Q: The target is a type II toxin-antitoxin system RelE/ParE family toxin from Hyphomicrobiales.

Target sequence: MGKLHYSRQAREDLFDIWLYVALHHSDALADAIYDRIAERCARLAAHPKLGALRSDIGPEARALVVERWLVLYRVTDYGAQVVRVIDGARDISMIGWNPE

Starting minibinder: MSEVEKVVMEMEKLAFAMMKHIVKYKKKEGDIEKHKKNVEKLYEKFKKDFAELLEFAEEYRDGPEHPQIIEDIEKFITLIEKLAKLMSQ

Predicted structure:
């Protein structure tokens, strides 16, 4: 069974998403979104090639769509590393791909 | 799971719990004084875990885990600064 790792930036992205949704909508919605992203990402441990390749974002970059959010990740020797979690409707071209 | 990883996971749970109470406090939902008191209690637990994480950084100074421990420390400093700012607004 593979392992799923979240980069420091991905963890900060998730925290910011939760906070934004909680402040502008509700805690319940924020929890639901956070849990749904985490649940979909958990599948990457066993199925790291589930998301589509996104060489336009960076070498080895893959994307998993979760509602309006885009989970940017890469396949690793241990499984998968989530690198960023961003709003898919926002500025994808401004994303820094730095998996370290 | 290593004891460093367990402490980091606990600290993340504490940070999210504090954030939930801070949001309730800012929105003036429910018992706002109780939310403030809960933030304070959670922060005391968080500080204890943070001190332990600092001890791990010293203990593993020359080991392969050290860079990750430093990154986690920096993450939690940033996180607490965000929560403090949110609470003060």
């Amino acid at each position: 069974m593979g392992k799923l790792h979240y980069s420091r930036q991905a963890r900060e992205d998730l925290f910011d998403i939760w906070l934004y949704v909680a402040l502008h909508h509700s805690d319940a919605l924020a929890d639901a979104i956070y849990d749904r992203i985490a649940e979909r990402c958990a599948r990457l441990a066993a199925h790291p090639k589930l998301g589509a390749l996104r060489s336009d974002i960076g070498p080895e970059a893959r994307a998993l769509v979760v509602e309006r959010w885009l989970v940017l990740y890469r396949v690793t020797d241990y499984g998968a590393q989530v690198v960023r979690v961003i709003d898919g409707a926002r500025d994808i071209s401004m994303i820094g791909w730095n998996p370290e | 799971m290593s004891e460093v990883e367990k402490v980091v996971m606990e600290m993340e749970k504490l940070a999210f719990a504090m954030m939930k109470h801070i949001v309730k406090y800012k929105k003036k939902e429910g018992d706002i004084e109780k939310h403030k008191k809960n933030v304070e209690k959670l922060y005391e637990k968080f500080k204890k875990d943070f001190a332990e994480l600092l001890e791990f950084a010293e203990e593993y100074r020359d080991g392969p885990e050290h860079p990750q421990i430093i990154e986690d420390i920096e993450k939690f400093i940033t996180l607490i600064e965000k929560l403090a700012k949110l609470m003060s607004q």

Every structure and binding effect discussed here is predicted by computation, not measured.

What happens with M19I and K24N together? The binder's Met19 lies against target Phe15, Trp18 and Leu19, and its Lys24 forms a salt bridge with target Asp27.

A: Predicted affinity falls, and the mutant has no reliable bound model. Branched isoleucine may fit poorly, but the two mutations are not separated here.

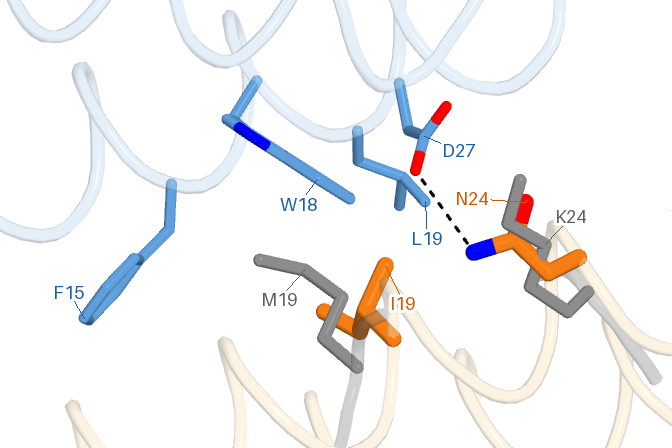
M19I and K24N beside target Phe15, Trp18, Leu19 and Asp27, with old side chains gray, new ones orange and target residues blue. Throughout, dashed lines are the polar contacts of just the one model drawn; only those that persist from model to model count as bonds in the text.

Q: Binder Lys27 hydrogen-bonds to the backbone of target Ala22 and touches Leu23. What does K27V do?

A: It is computed to be unfavorable, with no dependable pose. Valine's short side chain cannot donate that hydrogen bond, which may explain the loss.

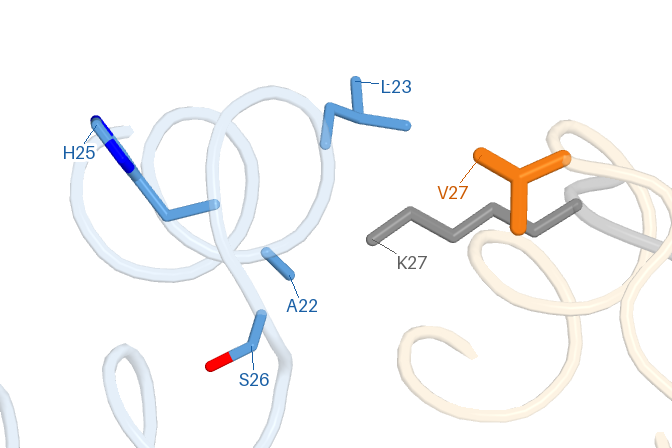
K27V beside target Ala22, Leu23, His25 and Ser26.

Q: And F16V with E71R? Binder Phe16 nestles against target Phe15, Trp18 and Tyr34, while binder Glu71 grazes target Arg8.

A: Predicted affinity drops, and the placement is uncertain. Removing a ring from that aromatic cluster is a plausible cause, though E71R may contribute.

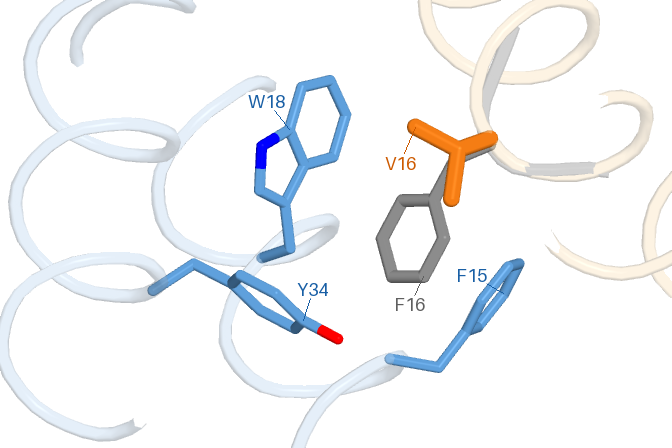
F16V laid onto the earlier design's pose, with target Phe15, Trp18 and Tyr34.

Q: What about K24R with Q68L? Binder Lys24 pairs with target Asp27, and binder Gln68, on helix 3, has no stable partner.

A: Predicted affinity is about the same, so the starting design remains the current lead. Arg24 keeps the salt bridge and Leu68 reaches target His5 and Tyr78, but binder Met19 loses target Leu19.

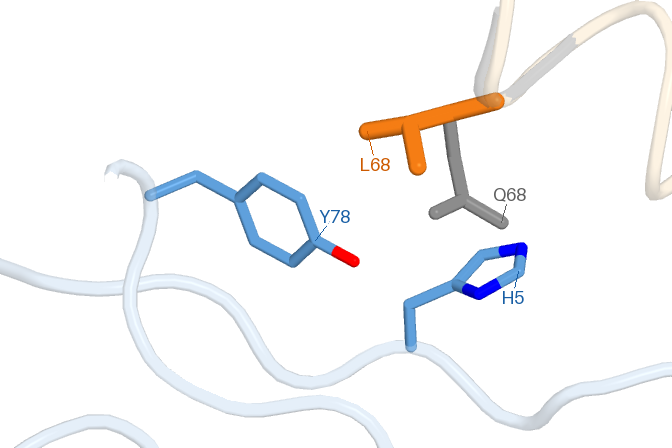
Q68L with target His5 and Tyr78, the old binder laid onto the new pose.

Q: How does K24G fare, removing the side chain that pairs with target Asp27?

A: It is computed to be neutral. Glycine makes no lasting contact, suggesting that this salt bridge is dispensable.

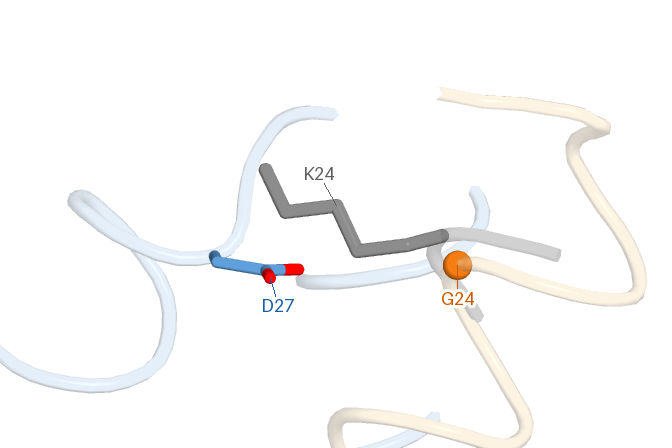
K24G beside target Asp27.

Q: M19A shortens the helix 1 residue touching target Phe15, Trp18 and Leu19. What follows?

A: Predicted affinity rises sharply, and this mutant becomes the current lead. Ala19 touches target Phe15, and binder Lys26 and Leu86 gain target Leu23, although binder Lys20 loses its bridge to target Asp31. Alanine favors helices and has no flexible side chain to immobilize, which may help the surfaces settle together.

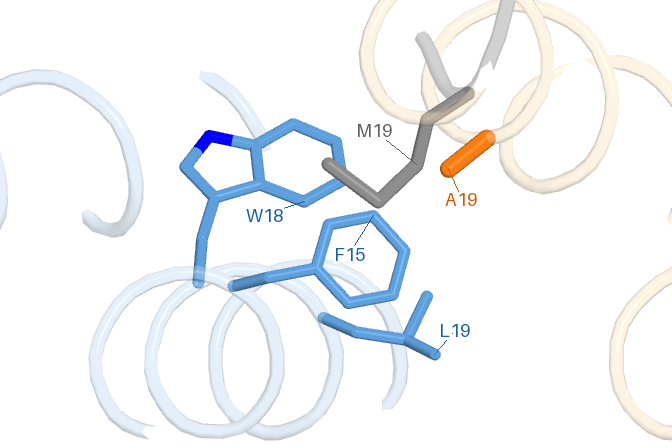
M19A beside target Phe15, Trp18 and Leu19.

Q: Binder Gln68 now rests on target Arg8. What does Q68Y do?

A: It is computed to be unfavorable. Tyr68 keeps that contact and adds a backbone hydrogen bond, but binder Val23 loses target Trp18 and binder Lys26 loses target Leu23. Accommodating the ring may shift helix 1.

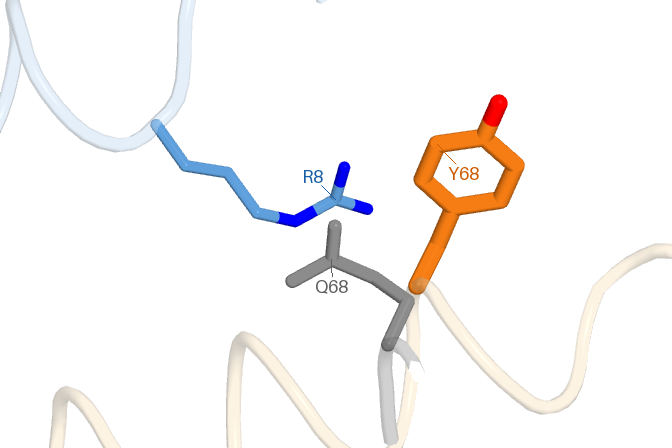
Q68Y beside target Arg8.

Q: And D72A, where the binder's aspartate touches target Arg8 and forms a salt bridge with it?

A: Predicted affinity holds steady. Ala72 hardly reaches Arg8, but new hydrogen bonds from binder Gln68 and Lys75 to target Arg8 and Gln9, respectively, may compensate.

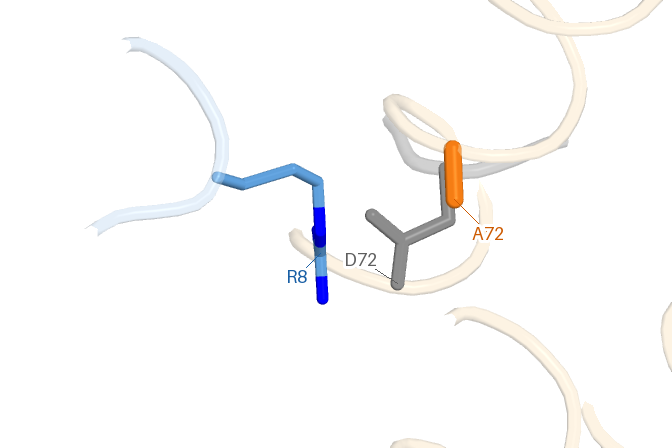
D72A beside target Arg8.

Q: What about F16Y with K20R? Binder Phe16 contacts target Phe15, Trp18 and Tyr34, and binder Lys20 leans on the same tryptophan.

A: Predicted affinity rises, and both mutations join M19A in the current lead. Tyr16 stays against target Phe15 and Trp18 and hydrogen-bonds to the Phe15 backbone. Arg20 keeps target Trp18 while bridging to Asp27 and Asp31. Each adds polar bonds to existing packing, so either or both could be responsible.

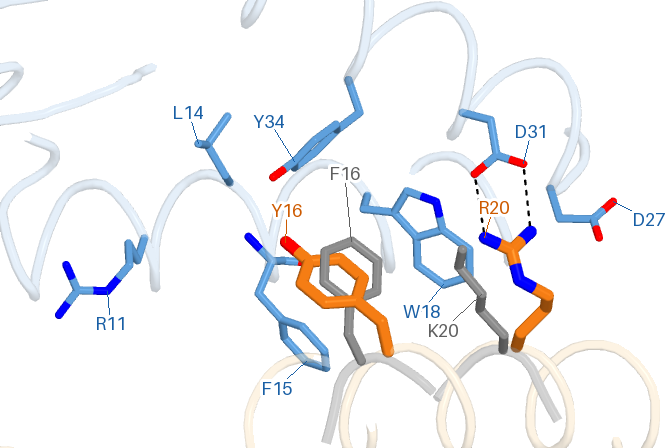
F16Y and K20R among target residues including Phe15, Trp18, Asp27, Asp31 and Tyr34.

Q: Binder Glu71 now sits near the like charge of target Glu100. How does E71S fare?

A: The computed effect is neutral. Ser71 only brushes target Arg8, and any repulsion removed is probably minor.

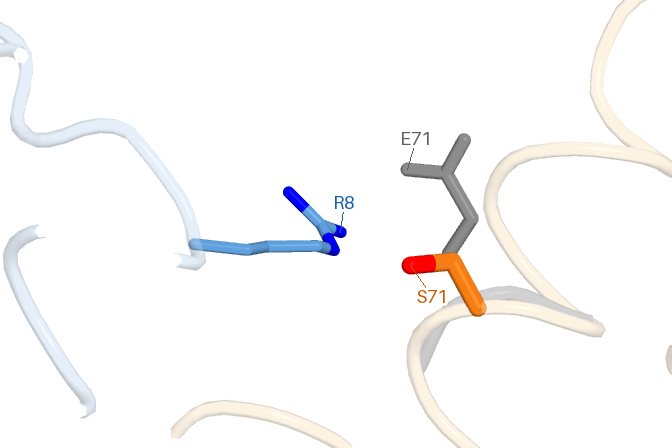
E71S beside target Arg8.

Q: And A15L with L86Y? Binder Ala15 grazes target Phe15, and binder Leu86 meets target Leu19 and Leu23.

A: Together they lower predicted affinity. Leu15 presses on target Phe15 and Tyr86 keeps both leucines, but binder Tyr16 loses its hydrogen bond. Added bulk at either site may disturb the fit.

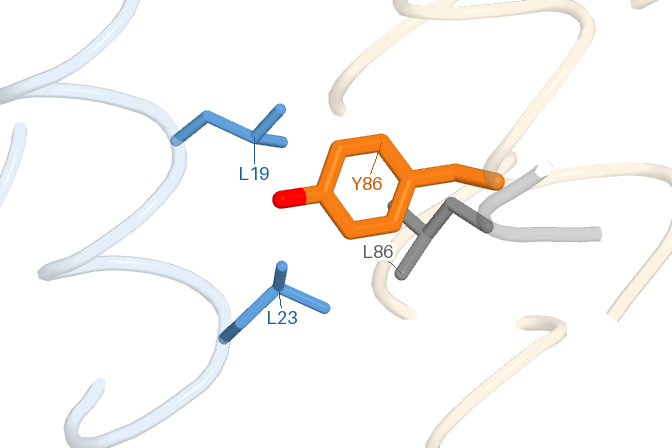
L86Y beside target Leu19 and Leu23.

Q: Binder Ala19 touches target Phe15. What happens with A19F?

A: Predicted affinity is essentially unchanged, so alanine stays. Phe19 contacts target Phe15 and Leu19, while binder Leu86 loses the latter. Since a large ring is tolerated, small size alone cannot explain alanine's advantage over methionine.

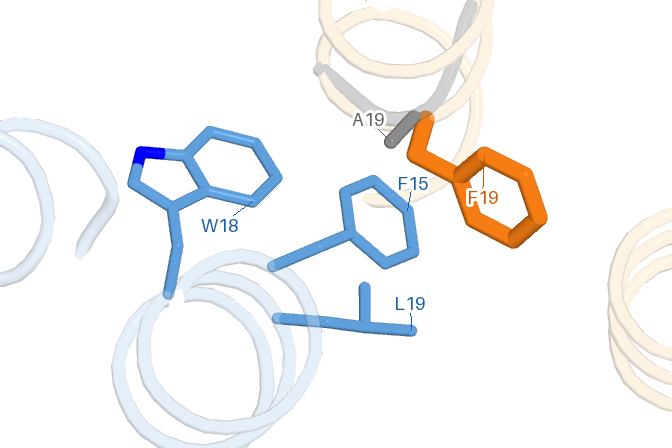
A19F beside target Phe15, Trp18 and Leu19.

Q: What about A19Q, at that same contact with target Phe15?

A: Predicted affinity falls steeply, and no trustworthy pose emerges. A polar amide probably pays heavily for shedding water against this hydrophobic patch.

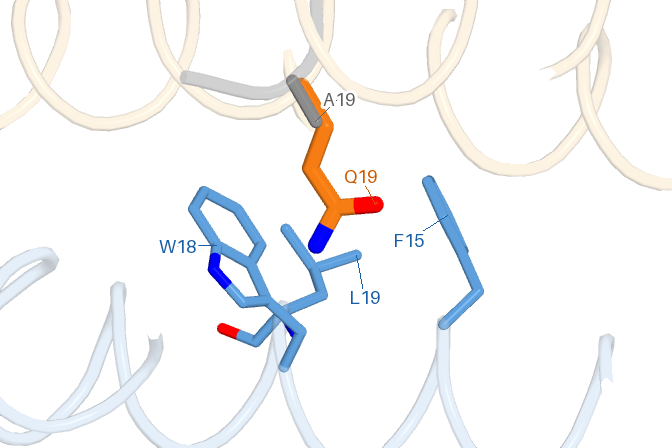
A19Q laid onto the earlier design's pose, with target Phe15, Trp18 and Leu19.

Q: And K24N with E74D? Binder Lys24 bridges to target Asp27, and binder Glu74 skims target Arg8.

A: The pair is computed to be neutral. Asn24 scarcely reaches target Asp27, and Asp74 has no steady partner. This points toward M19I as the problem in the first mutant, though the background differs.

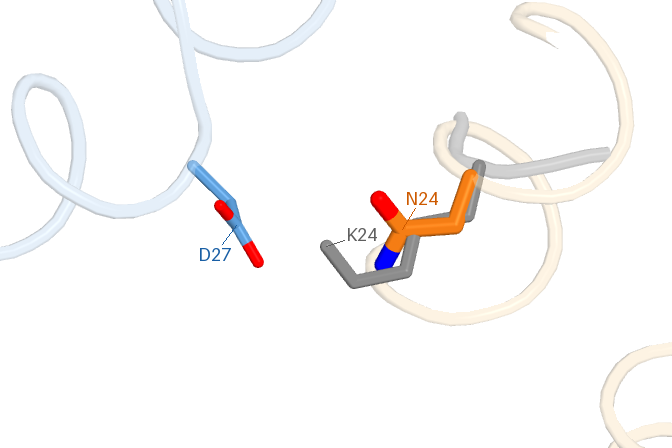
K24N beside target Asp27.

Q: Binder Leu83, on helix 3, sits against target Phe15. What does L83V do?

A: It is computed to be unfavorable. Valine makes only glancing contact with the ring and is probably too short. New hydrogen bonds farther along the helix apparently do not compensate.

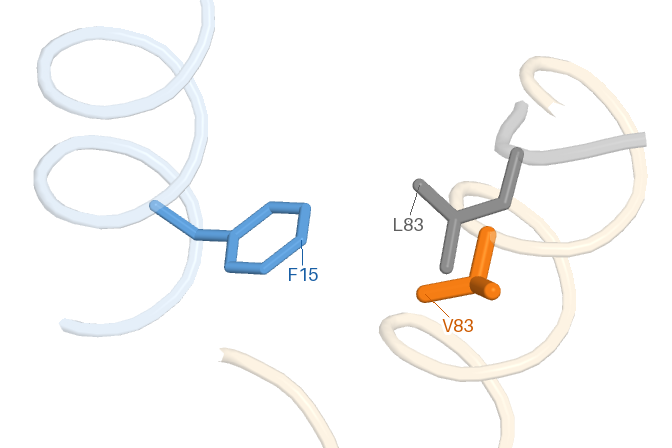
L83V beside target Phe15.

Q: How about K75L? The binder's lysine lies along target Arg8 and Glu12.

A: Predicted affinity rises, and the mutation enters the current lead. Leu75 keeps both contacts and adds target Arg11. Leucine likely suits the nonpolar stems of these side chains while removing a positive charge near two arginines.

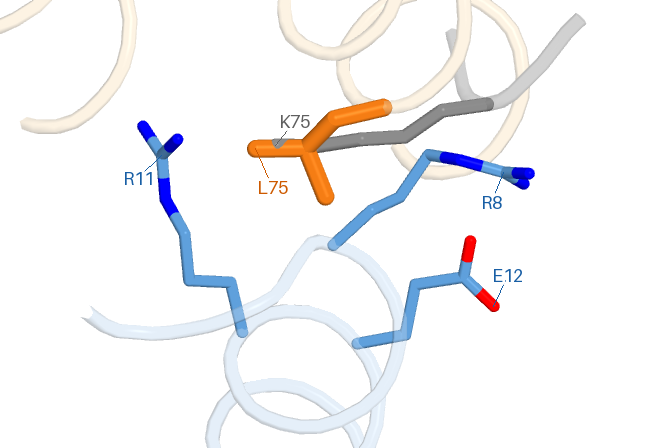
K75L beside target Arg8, Arg11 and Glu12.

Q: And L75F, replacing that leucine against target Arg8, Arg11 and Glu12?

A: Predicted affinity stays level, and leucine is retained. Phe75 touches the same three residues, so either nonpolar side chain seems to serve.

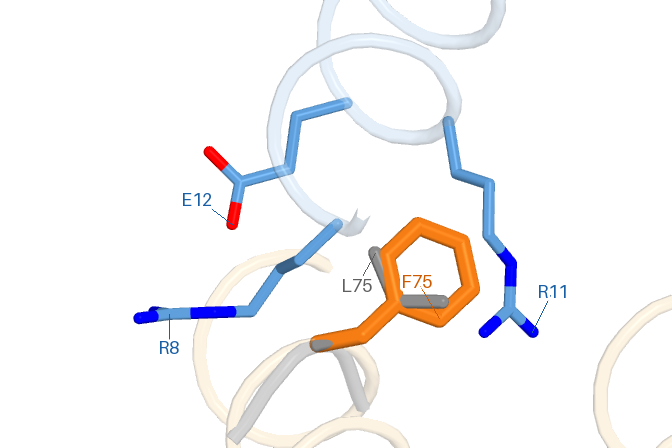
L75F beside target Arg8, Arg11 and Glu12.

Q: Which design comes out best overall?

A: The one carrying F16Y, M19A, K20R and K75L. Its predicted affinity is far above that of the start, and its interface is modelled with confidence.

Its sequence: MSEVEKVVMEMEKLAYAMARHIVKYKKKEGDIEKHKKNVEKLYEKFKKDFAELLEFAEEYRDGPEHPQIIEDIELFITLIEKLAKLMSQ

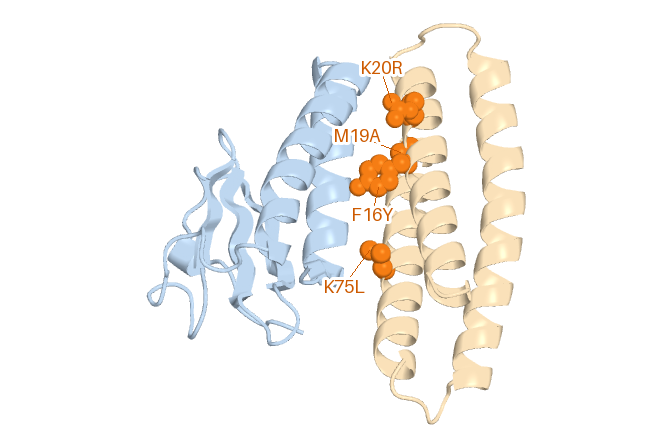
The whole final complex, with the target pale blue, the binder pale orange and the side chains changed by F16Y, M19A, K20R and K75L as orange spheres.

Q: What does this target want from a binder?

A: The predictions favor nonpolar coverage of target Phe15 and Trp18. On binder helix 1, that means an aromatic residue at 16 and alanine or phenylalanine at 19. Tyr16 and Arg20 are favored as a pair, adding bonds to the target's Phe15 backbone, Asp27 and Asp31. Binder Lys27 appears to secure the target backbone around Ala22.

On helix 3, the predictions favor leucine at 83 to reach target Phe15, and leucine or phenylalanine at 75 beside the target's arginines. Binder positions 24, 71, 72 and 74 tolerate some substitution, despite forming salt bridges in the final model.

They argue against glutamine at 19, and possibly isoleucine there, as well as valine at 27 or 83 and tyrosine at 68. F16V with E71R and A15L with L86Y are also computed to be unfavorable.